Researcher: The target is a polymerase nucleotidyl transferase domain-containing protein from Cyanophyceae, possibly just one domain of it: MLNLHGSYSKNINLPFDPIKNFCTKWQVSELALFGSVLRDDFRPDSDIDLLVTFSPDADWSLFDHIQMQQELTTILQRKVDLVSKRAIARSQNQIRRQEILSTAQVIYPTNTYVK

The starting minibinder is: SAEKYKKMFEKLSKKGQKKMREKLVLMGEQGVETLLKRFQRLGPITKEQKKILKEVRKLTKKLAKAAEAEDNKRFFEVLKDLMDMADIGYDSAQ

Structure prediction before any mutation:
């Protein structure tokens, strides 16, 4: 079983510079993988589930959210479902909420030097 | 905001304007899918949430018809209504 925390993984390529540029543009303080991409049953046609935390100053609309998903889909070359951590925290399903939060794997920020 | 898109649109060639109308229609369609997924993550979908989805779908179809007709004034009137309704749903699920 391969670990998805590095820049490269068996399930997906995580290009650092495009991801960093995306997070800077959209005021993202944390971006994490969750869901099937972290599991053995991930398929080539599966969506990438991403958990996002924005800076407190960000106030994005639905059309902004869709644009973010389109940009991430281009970066990761796979359809992205972008979900805010705030929205997960409001879910009435505590078991699923805890599962997502306990298994999510942070991909931004990284401990990587940027010149 | 719909006004931001209108300002960008006015600077484009006719070919670019056609592509931007098509992109915005696709974003409306993707917006319905996104709202549905977000509502489902909160719990069972409520009657109010179903009404919001229905209205966003209706406005997206109107947007597509205005785009096909190349009726830019109508297009941006519908876009504003679409974005306003979609954000009511989106803000309620955030």
């Amino acid at each position: 079983m391969l670990n998805l925390h590095g820049s490269y993984s068996k399930n997906i390529n995580l290009p650092f510079d495009p991801i960093k540029n995306f997070c800077t543009k959209w005021q993202v303080s944390e971006l994490a993988l969750f869901g099937s991409v972290l599991r053995d049953d991930f398929r080539p046609d599966s969506d990438i589930d991403l958990l996002v935390t924005f800076s407190p100053d960000a106030d994005w609309s639905l059309f902004d959210h869709i644009q973010m998903q389109q940009e991430l889909t281009t970066i990761l070359q796979r359809k992205v479902d972008l979900v805010s951590k705030r929205a997960i925290a409001r879910s009435q399903n505590q078991i699923r909420r805890q599962e997502i939060l306990s298994t999510a794997q942070v991909i931004y920020p990284t401990n990587t030097y940027v010149k | 905001s719909a006004e931001k898109y209108k300002k960008m649109f006015e600077k484009l060639s006719k070919k670019g304007q056609k592509k931007m109308r098509e992109k915005l229609v696709l974003m409306g369609e993707q917006g319905v899918e996104t709202l549905l997924k977000r509502f489902q993550r909160l719990g069972p979908i409520t009657k109010e949430q179903k009404k919001i989805l229905k209205e966003v779908r209706k406005l997206t179809k109107k947007l597509a018809k205005a785009a096909e007709a190349e009726d830019n004034k109508r297009f941006f009137e519908v876009l504003k209504d679409l974005m306003d309704m979609a954000d009511i749903g989106y803000d309620s699920a955030q």

Modeller: Every structure and binding outcome here is a prediction, with no measurements behind it.

Researcher: Should Tyr90Ser, in binder helix 4, be considered a gain-of-binding variant?

Modeller: No, it is predicted to lose binding. Tyr90 rests against target Ser61, Leu62 and His65 and hydrogen-bonds to that histidine. Serine only grazes Leu62, so it is probably too short to fill the site. We keep the starting sequence as the working design.

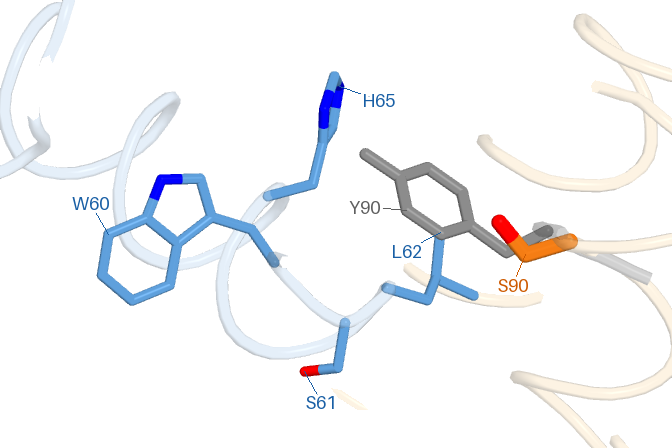
Tyr90Ser beside target Ser61, Leu62 and His65, with the old side chain gray, the new one orange and target residues blue. In every panel, a dashed line is a polar contact in that particular model; the text follows the consensus of the predictions, so the two can differ.

Researcher: Does Asp91Asn, next door, do anything to binding at all?

Modeller: Not really, it's predicted to be neutral. Asp91 only brushes target Arg90, and asparagine has no lasting contact, so the charge seems dispensable. Asp91 stays.

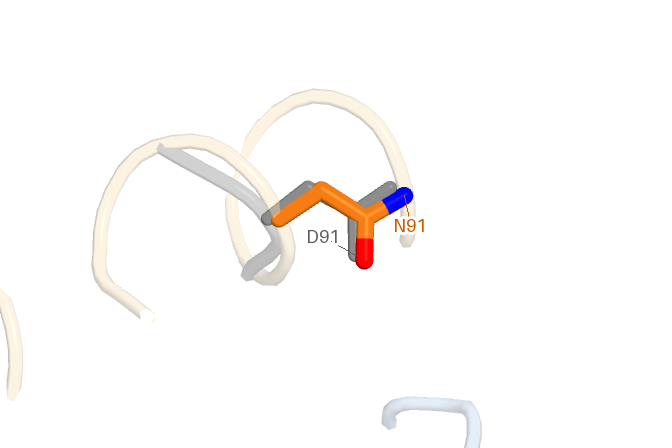
Asp91Asn, with no target residue near enough to draw.

Researcher: Say what Lys4Pro, in helix 1, does to the interaction with the target.

Modeller: Nothing notable; the modelled interaction holds. Lys4's salt bridge to target Asp64 disappears with nothing replacing it, which suggests it contributes little. We retain Lys4.

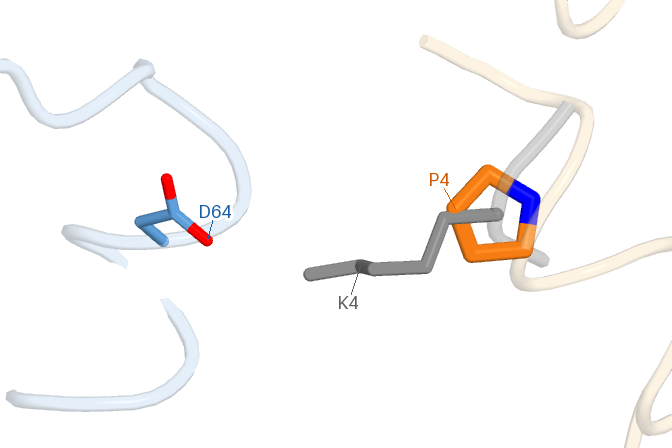
Lys4Pro near target Asp64.

Researcher: Is Asp87Leu, in helix 4, a gain-of-binding variant?

Modeller: No, predicted binding drops. Both side chains touch target Ser61, but only aspartate hydrogen-bonds to the backbone of target Leu62. Leucine probably leaves that backbone group without a partner, so Asp87 remains.

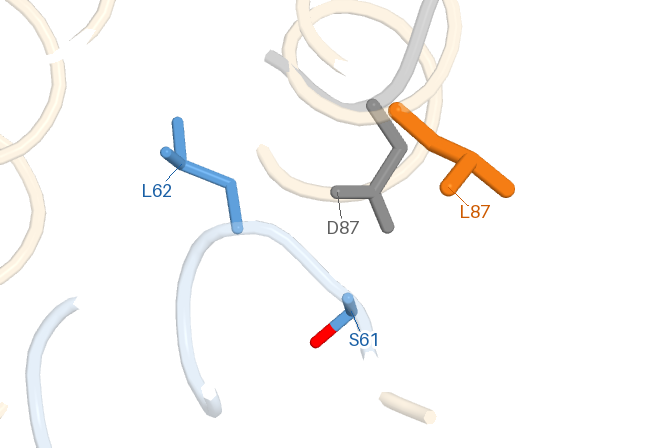
Asp87Leu beside target Ser61 and Leu62.

Researcher: Does Asp91Pro affect binding at all?

Modeller: Yes, it is expected to weaken it. Proline makes no stable contact, and the binder loses links to target Ser61, Arg90 and Gln92. Since asparagine is tolerated here, the likely cause is proline distorting the helix. We discard it.

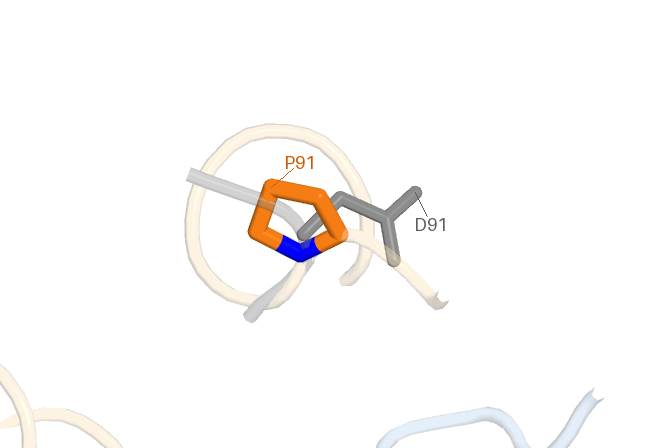
Asp91Pro, with no target residue within drawing range.

Researcher: Say what Arg38Tyr, in helix 2, does to the interaction.

Modeller: It tightens the predicted interaction. Arginine merely skims target His65, Leu82 and Val83. Tyrosine settles against target His65 and Ala87 and hydrogen-bonds to the Ser84 backbone, so a ring with a polar tip seems to fit better. Tyr38 joins the working design.

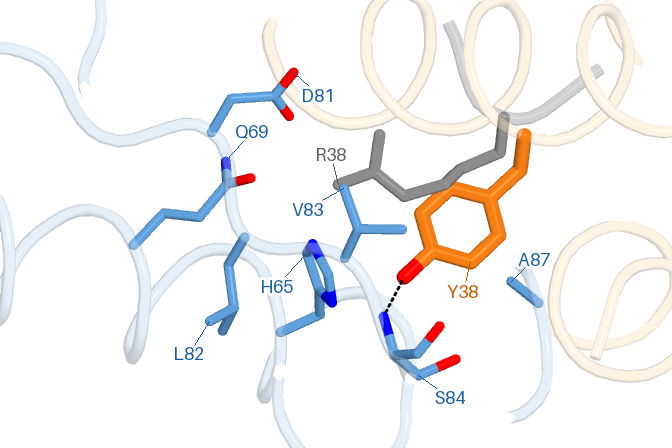
Arg38Tyr among target His65, Val83, Ser84 and Ala87.

Researcher: Should Ala93Gly, at the end of helix 4, count as a gain of binding?

Modeller: No, it loses binding in the model. Alanine lightly touches target Ala87 and Arg90. Glycine gains a backbone hydrogen bond to target Arg86, but binder Tyr38 loses its hold on target His65 and Ser84, which may outweigh that. Ala93 stays.

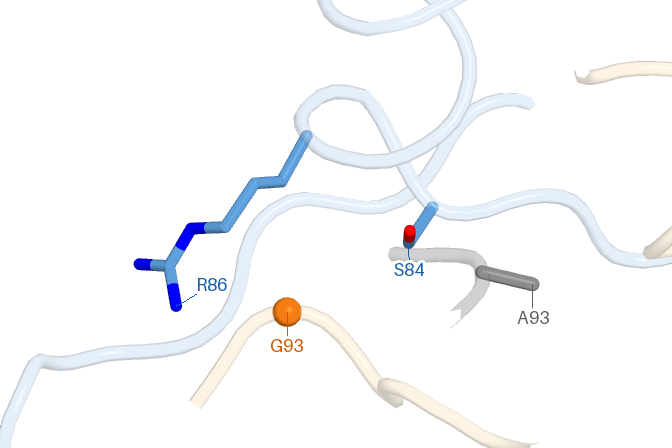
Ala93Gly near target Ser84 and Arg86, with the old binder laid onto the new pose.

Researcher: Does Leu82Glu, also in helix 4, change binding?

Modeller: Not really, the prediction is neutral. Leucine leans on target Phe63, while glutamate hardly reaches it. Other hydrophobic binder residues surround that ring and may compensate. We keep Leu82.

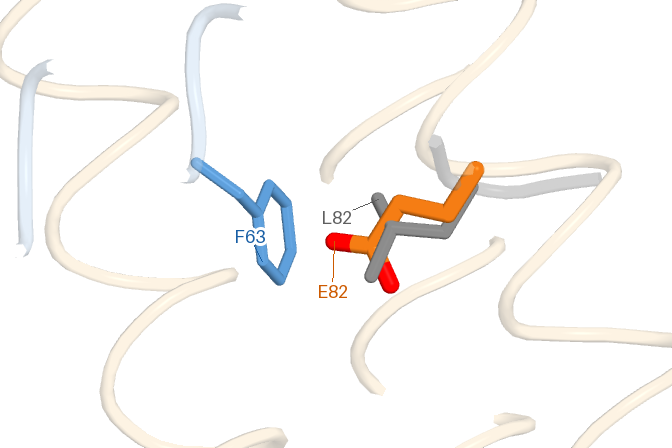
Leu82Glu beside target Phe63.

Researcher: What does Ala93Glu do to the interaction?

Modeller: It loosens the modelled interaction. Glutamate only skirts target Ser84 and Arg86, and binder Tyr38 loses the same contacts as with glycine. Alanine may best support the pose that seats Tyr38, so it remains.

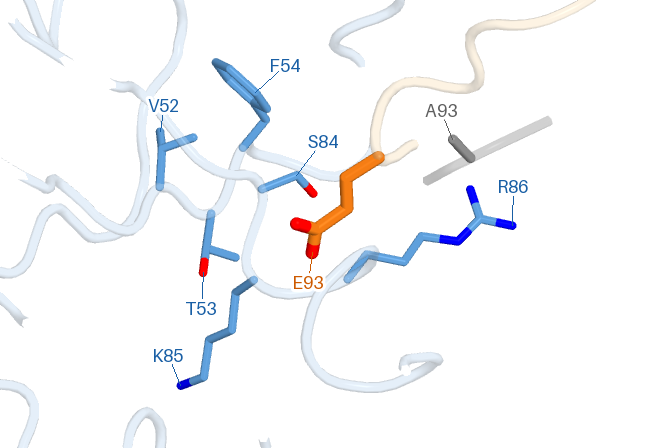
Ala93Glu near target Ser84, Lys85 and Arg86, with the old binder overlaid on the new pose.

Researcher: Is Thr34Ile, in helix 2, a gain-of-binding variant?

Modeller: Yes, it is predicted to gain binding. Threonine contacts target Leu62, and isoleucine extends that to His65 and Ile66. Replacing the hydroxyl with hydrocarbon plausibly suits this largely nonpolar helix face. Ile34 enters the working design.

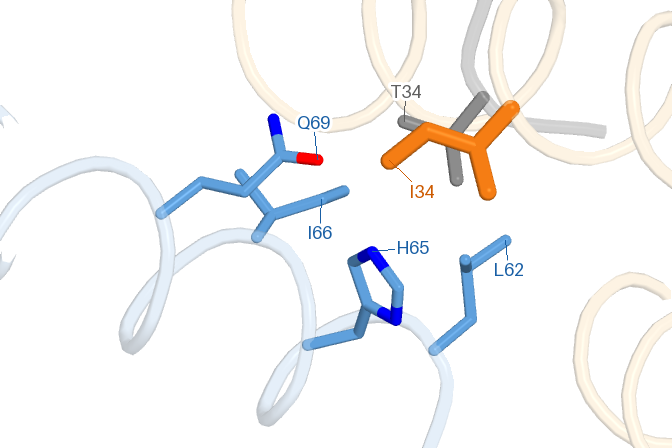
Thr34Ile against target Leu62, His65, Ile66 and Gln69.

Researcher: Does Leu82Ile do anything to binding?

Modeller: Not really, it's computed as neutral. Isoleucine preserves the contact with target Phe63, though binder Ala86 slips off target Leu62. As with glutamate, the position looks tolerant. Leu82 stays.

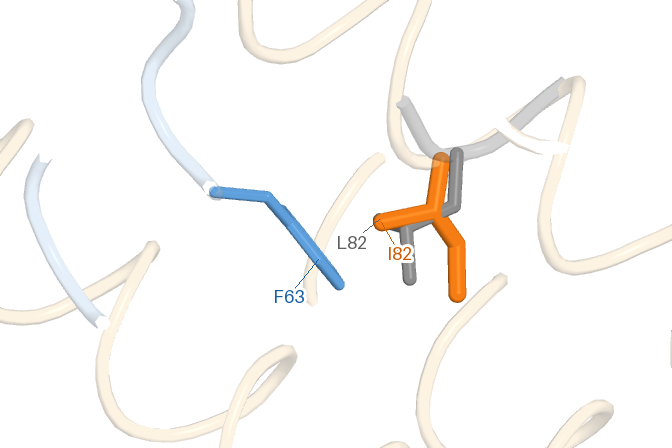
Leu82Ile next to target Phe63.

Researcher: Say what Leu42Gln, in helix 2, does to the interaction.

Modeller: Nothing notable is predicted. Leucine's packing against target Arg90 goes, and Gln42 takes over binder Arg41's backbone hydrogen bond to target Gln92. Arg41 gains a salt bridge to target Asp81, so the changes may cancel. We retain Leu42.

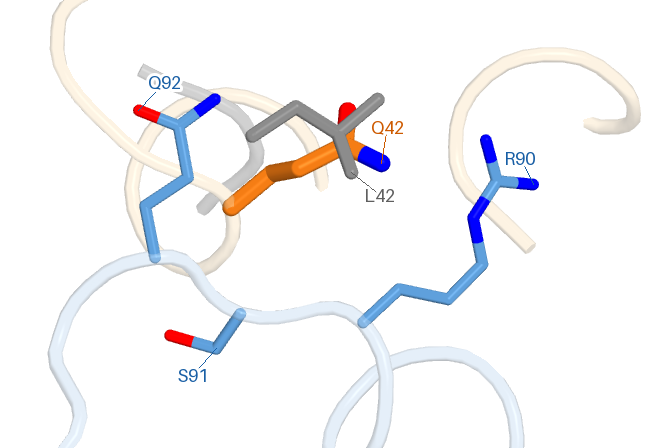
Leu42Gln beside target Arg90, Ser91 and Gln92.

Researcher: Should Ile34Val be considered a gain of binding?

Modeller: No, predicted binding is neutral. Valine gives up target Ile66 but still covers Leu62 and His65, suggesting that a branched nonpolar side chain matters more than its full reach. Ile34 remains.

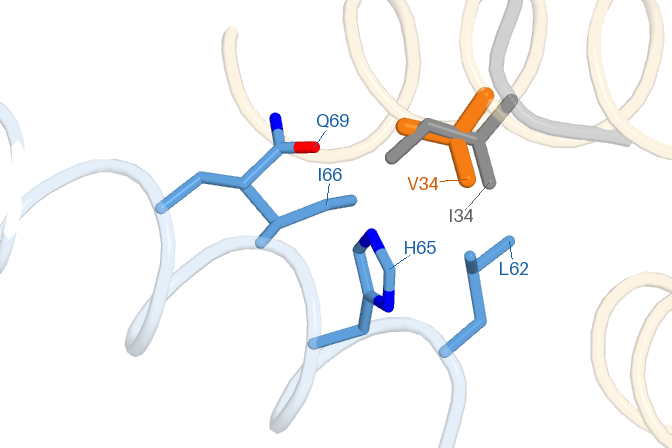
Ile34Val against target Leu62, His65, Ile66 and Gln69.

Researcher: Does Lys37Val, in helix 2, alter binding at all?

Modeller: Yes, it weakens it in the prediction. In the working design, Lys37 forms a salt bridge with target Asp81. Short, uncharged valine scarcely reaches it, and binder Leu82 also leaves target Phe63. The lost charge pair is the likeliest cause, and Lys37 stays.

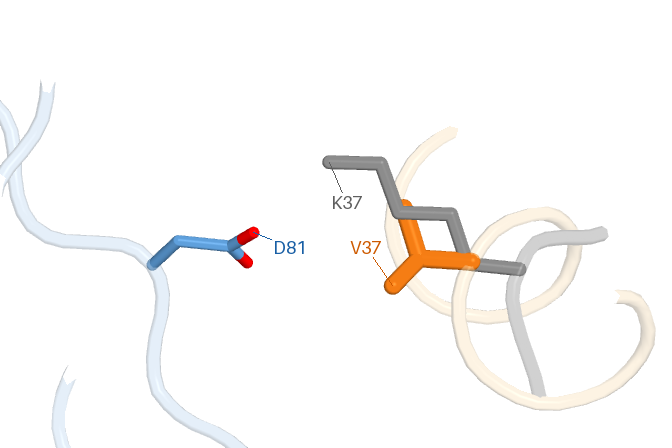
Lys37Val facing target Asp81.

Researcher: Say what Arg41Tyr, one helical turn along, does to the interaction.

Modeller: It is predicted to tighten it. Arginine lies against target Val83 and Ser91. Tyrosine nestles among target Phe34, Val83, Ile88 and Arg96, with backbone hydrogen bonds to Ser91 and Arg96. Binder Gln40 also bonds to Arg96, and the backbone link to target Gln92 passes to binder Leu42. A neutral ring probably suits this hydrophobic pocket with its bordering positive charge. The working design takes Tyr41.

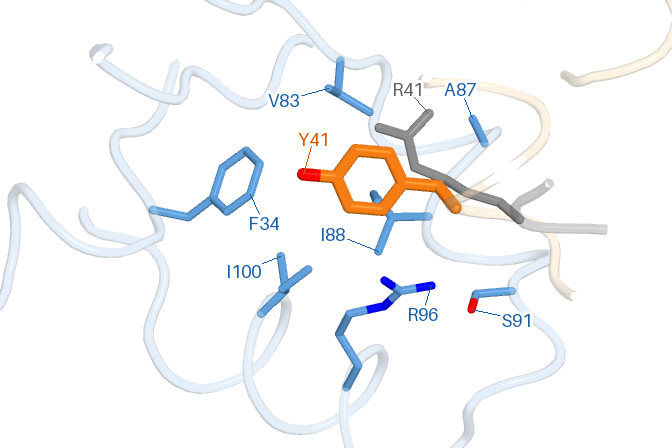
Arg41Tyr among target Phe34, Val83, Ile88, Ser91 and Arg96.

Researcher: Is Tyr38His a gain-of-binding variant?

Modeller: No, modelled binding is about the same. Histidine lets go of target His65 and Ala87 but keeps Val83 and the hydrogen bond to the Ser84 backbone, while binder Tyr41 picks up target Ile100. Either polar ring seems to serve. We keep Tyr38.

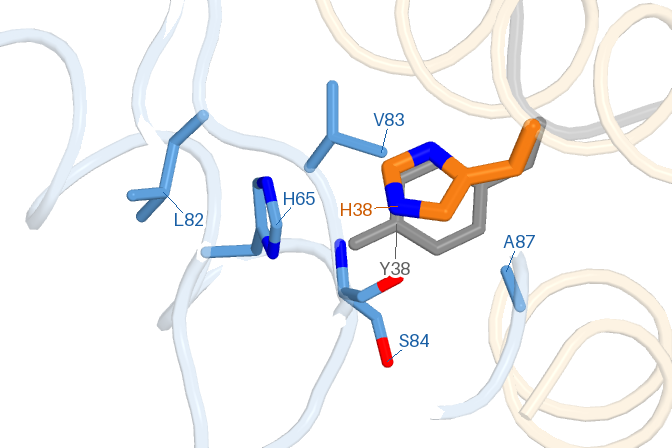
Tyr38His near target His65, Val83, Ser84 and Ala87.

Researcher: Does Gly28Pro, in helix 2, do anything to binding?

Modeller: Not really, it's expected to be neutral. Glycine is almost out of reach of target Phe63. Proline meets the ring, but binder Leu24 loses it, apparently an even trade. Gly28 stays.

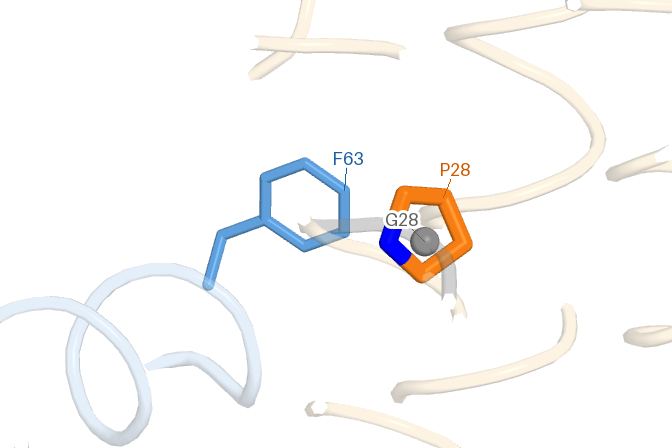
Gly28Pro beside target Phe63.

Researcher: Which design is best overall?

Modeller: The one carrying Arg38Tyr, Thr34Ile and Arg41Tyr, which is predicted to bind far better than the start, with a confidently modelled interface: SAEKYKKMFEKLSKKGQKKMREKLVLMGEQGVEILLKYFQYLGPITKEQKKILKEVRKLTKKLAKAAEAEDNKRFFEVLKDLMDMADIGYDSAQ

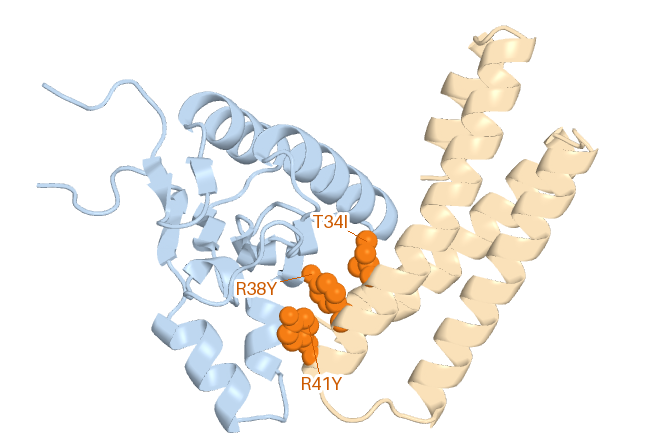
The final complex, with the target pale blue, the binder pale orange and the side chains that differ from the start as orange spheres.

Researcher: What does this target want from a binder?

Modeller: The predictions favor hydrophobic cover for the target helix bearing Leu62, Phe63 and Ile66. Binder Tyr5, Leu24, Met27, Leu79 and Met83 surround Phe63, while Leu35 and a branched nonpolar residue at 34 cover Leu62. They also favor aromatic side chains on the binder: tyrosine or histidine at 38 to bond with the target's Ser84 backbone, tyrosine at 41 for the pocket by target Phe34 and Ile88, and Tyr90 against target His65. The polar anchors to keep are binder Asp87, at the target's Leu62 backbone, and Lys37, opposite target Asp81.

Binder positions 4, 28, 42 and 82 tolerate the substitutions tried. The predictions disfavor shrinking binder Tyr90, making either polar anchor hydrophobic, putting proline at 91, and replacing Ala93 with glycine or glutamate.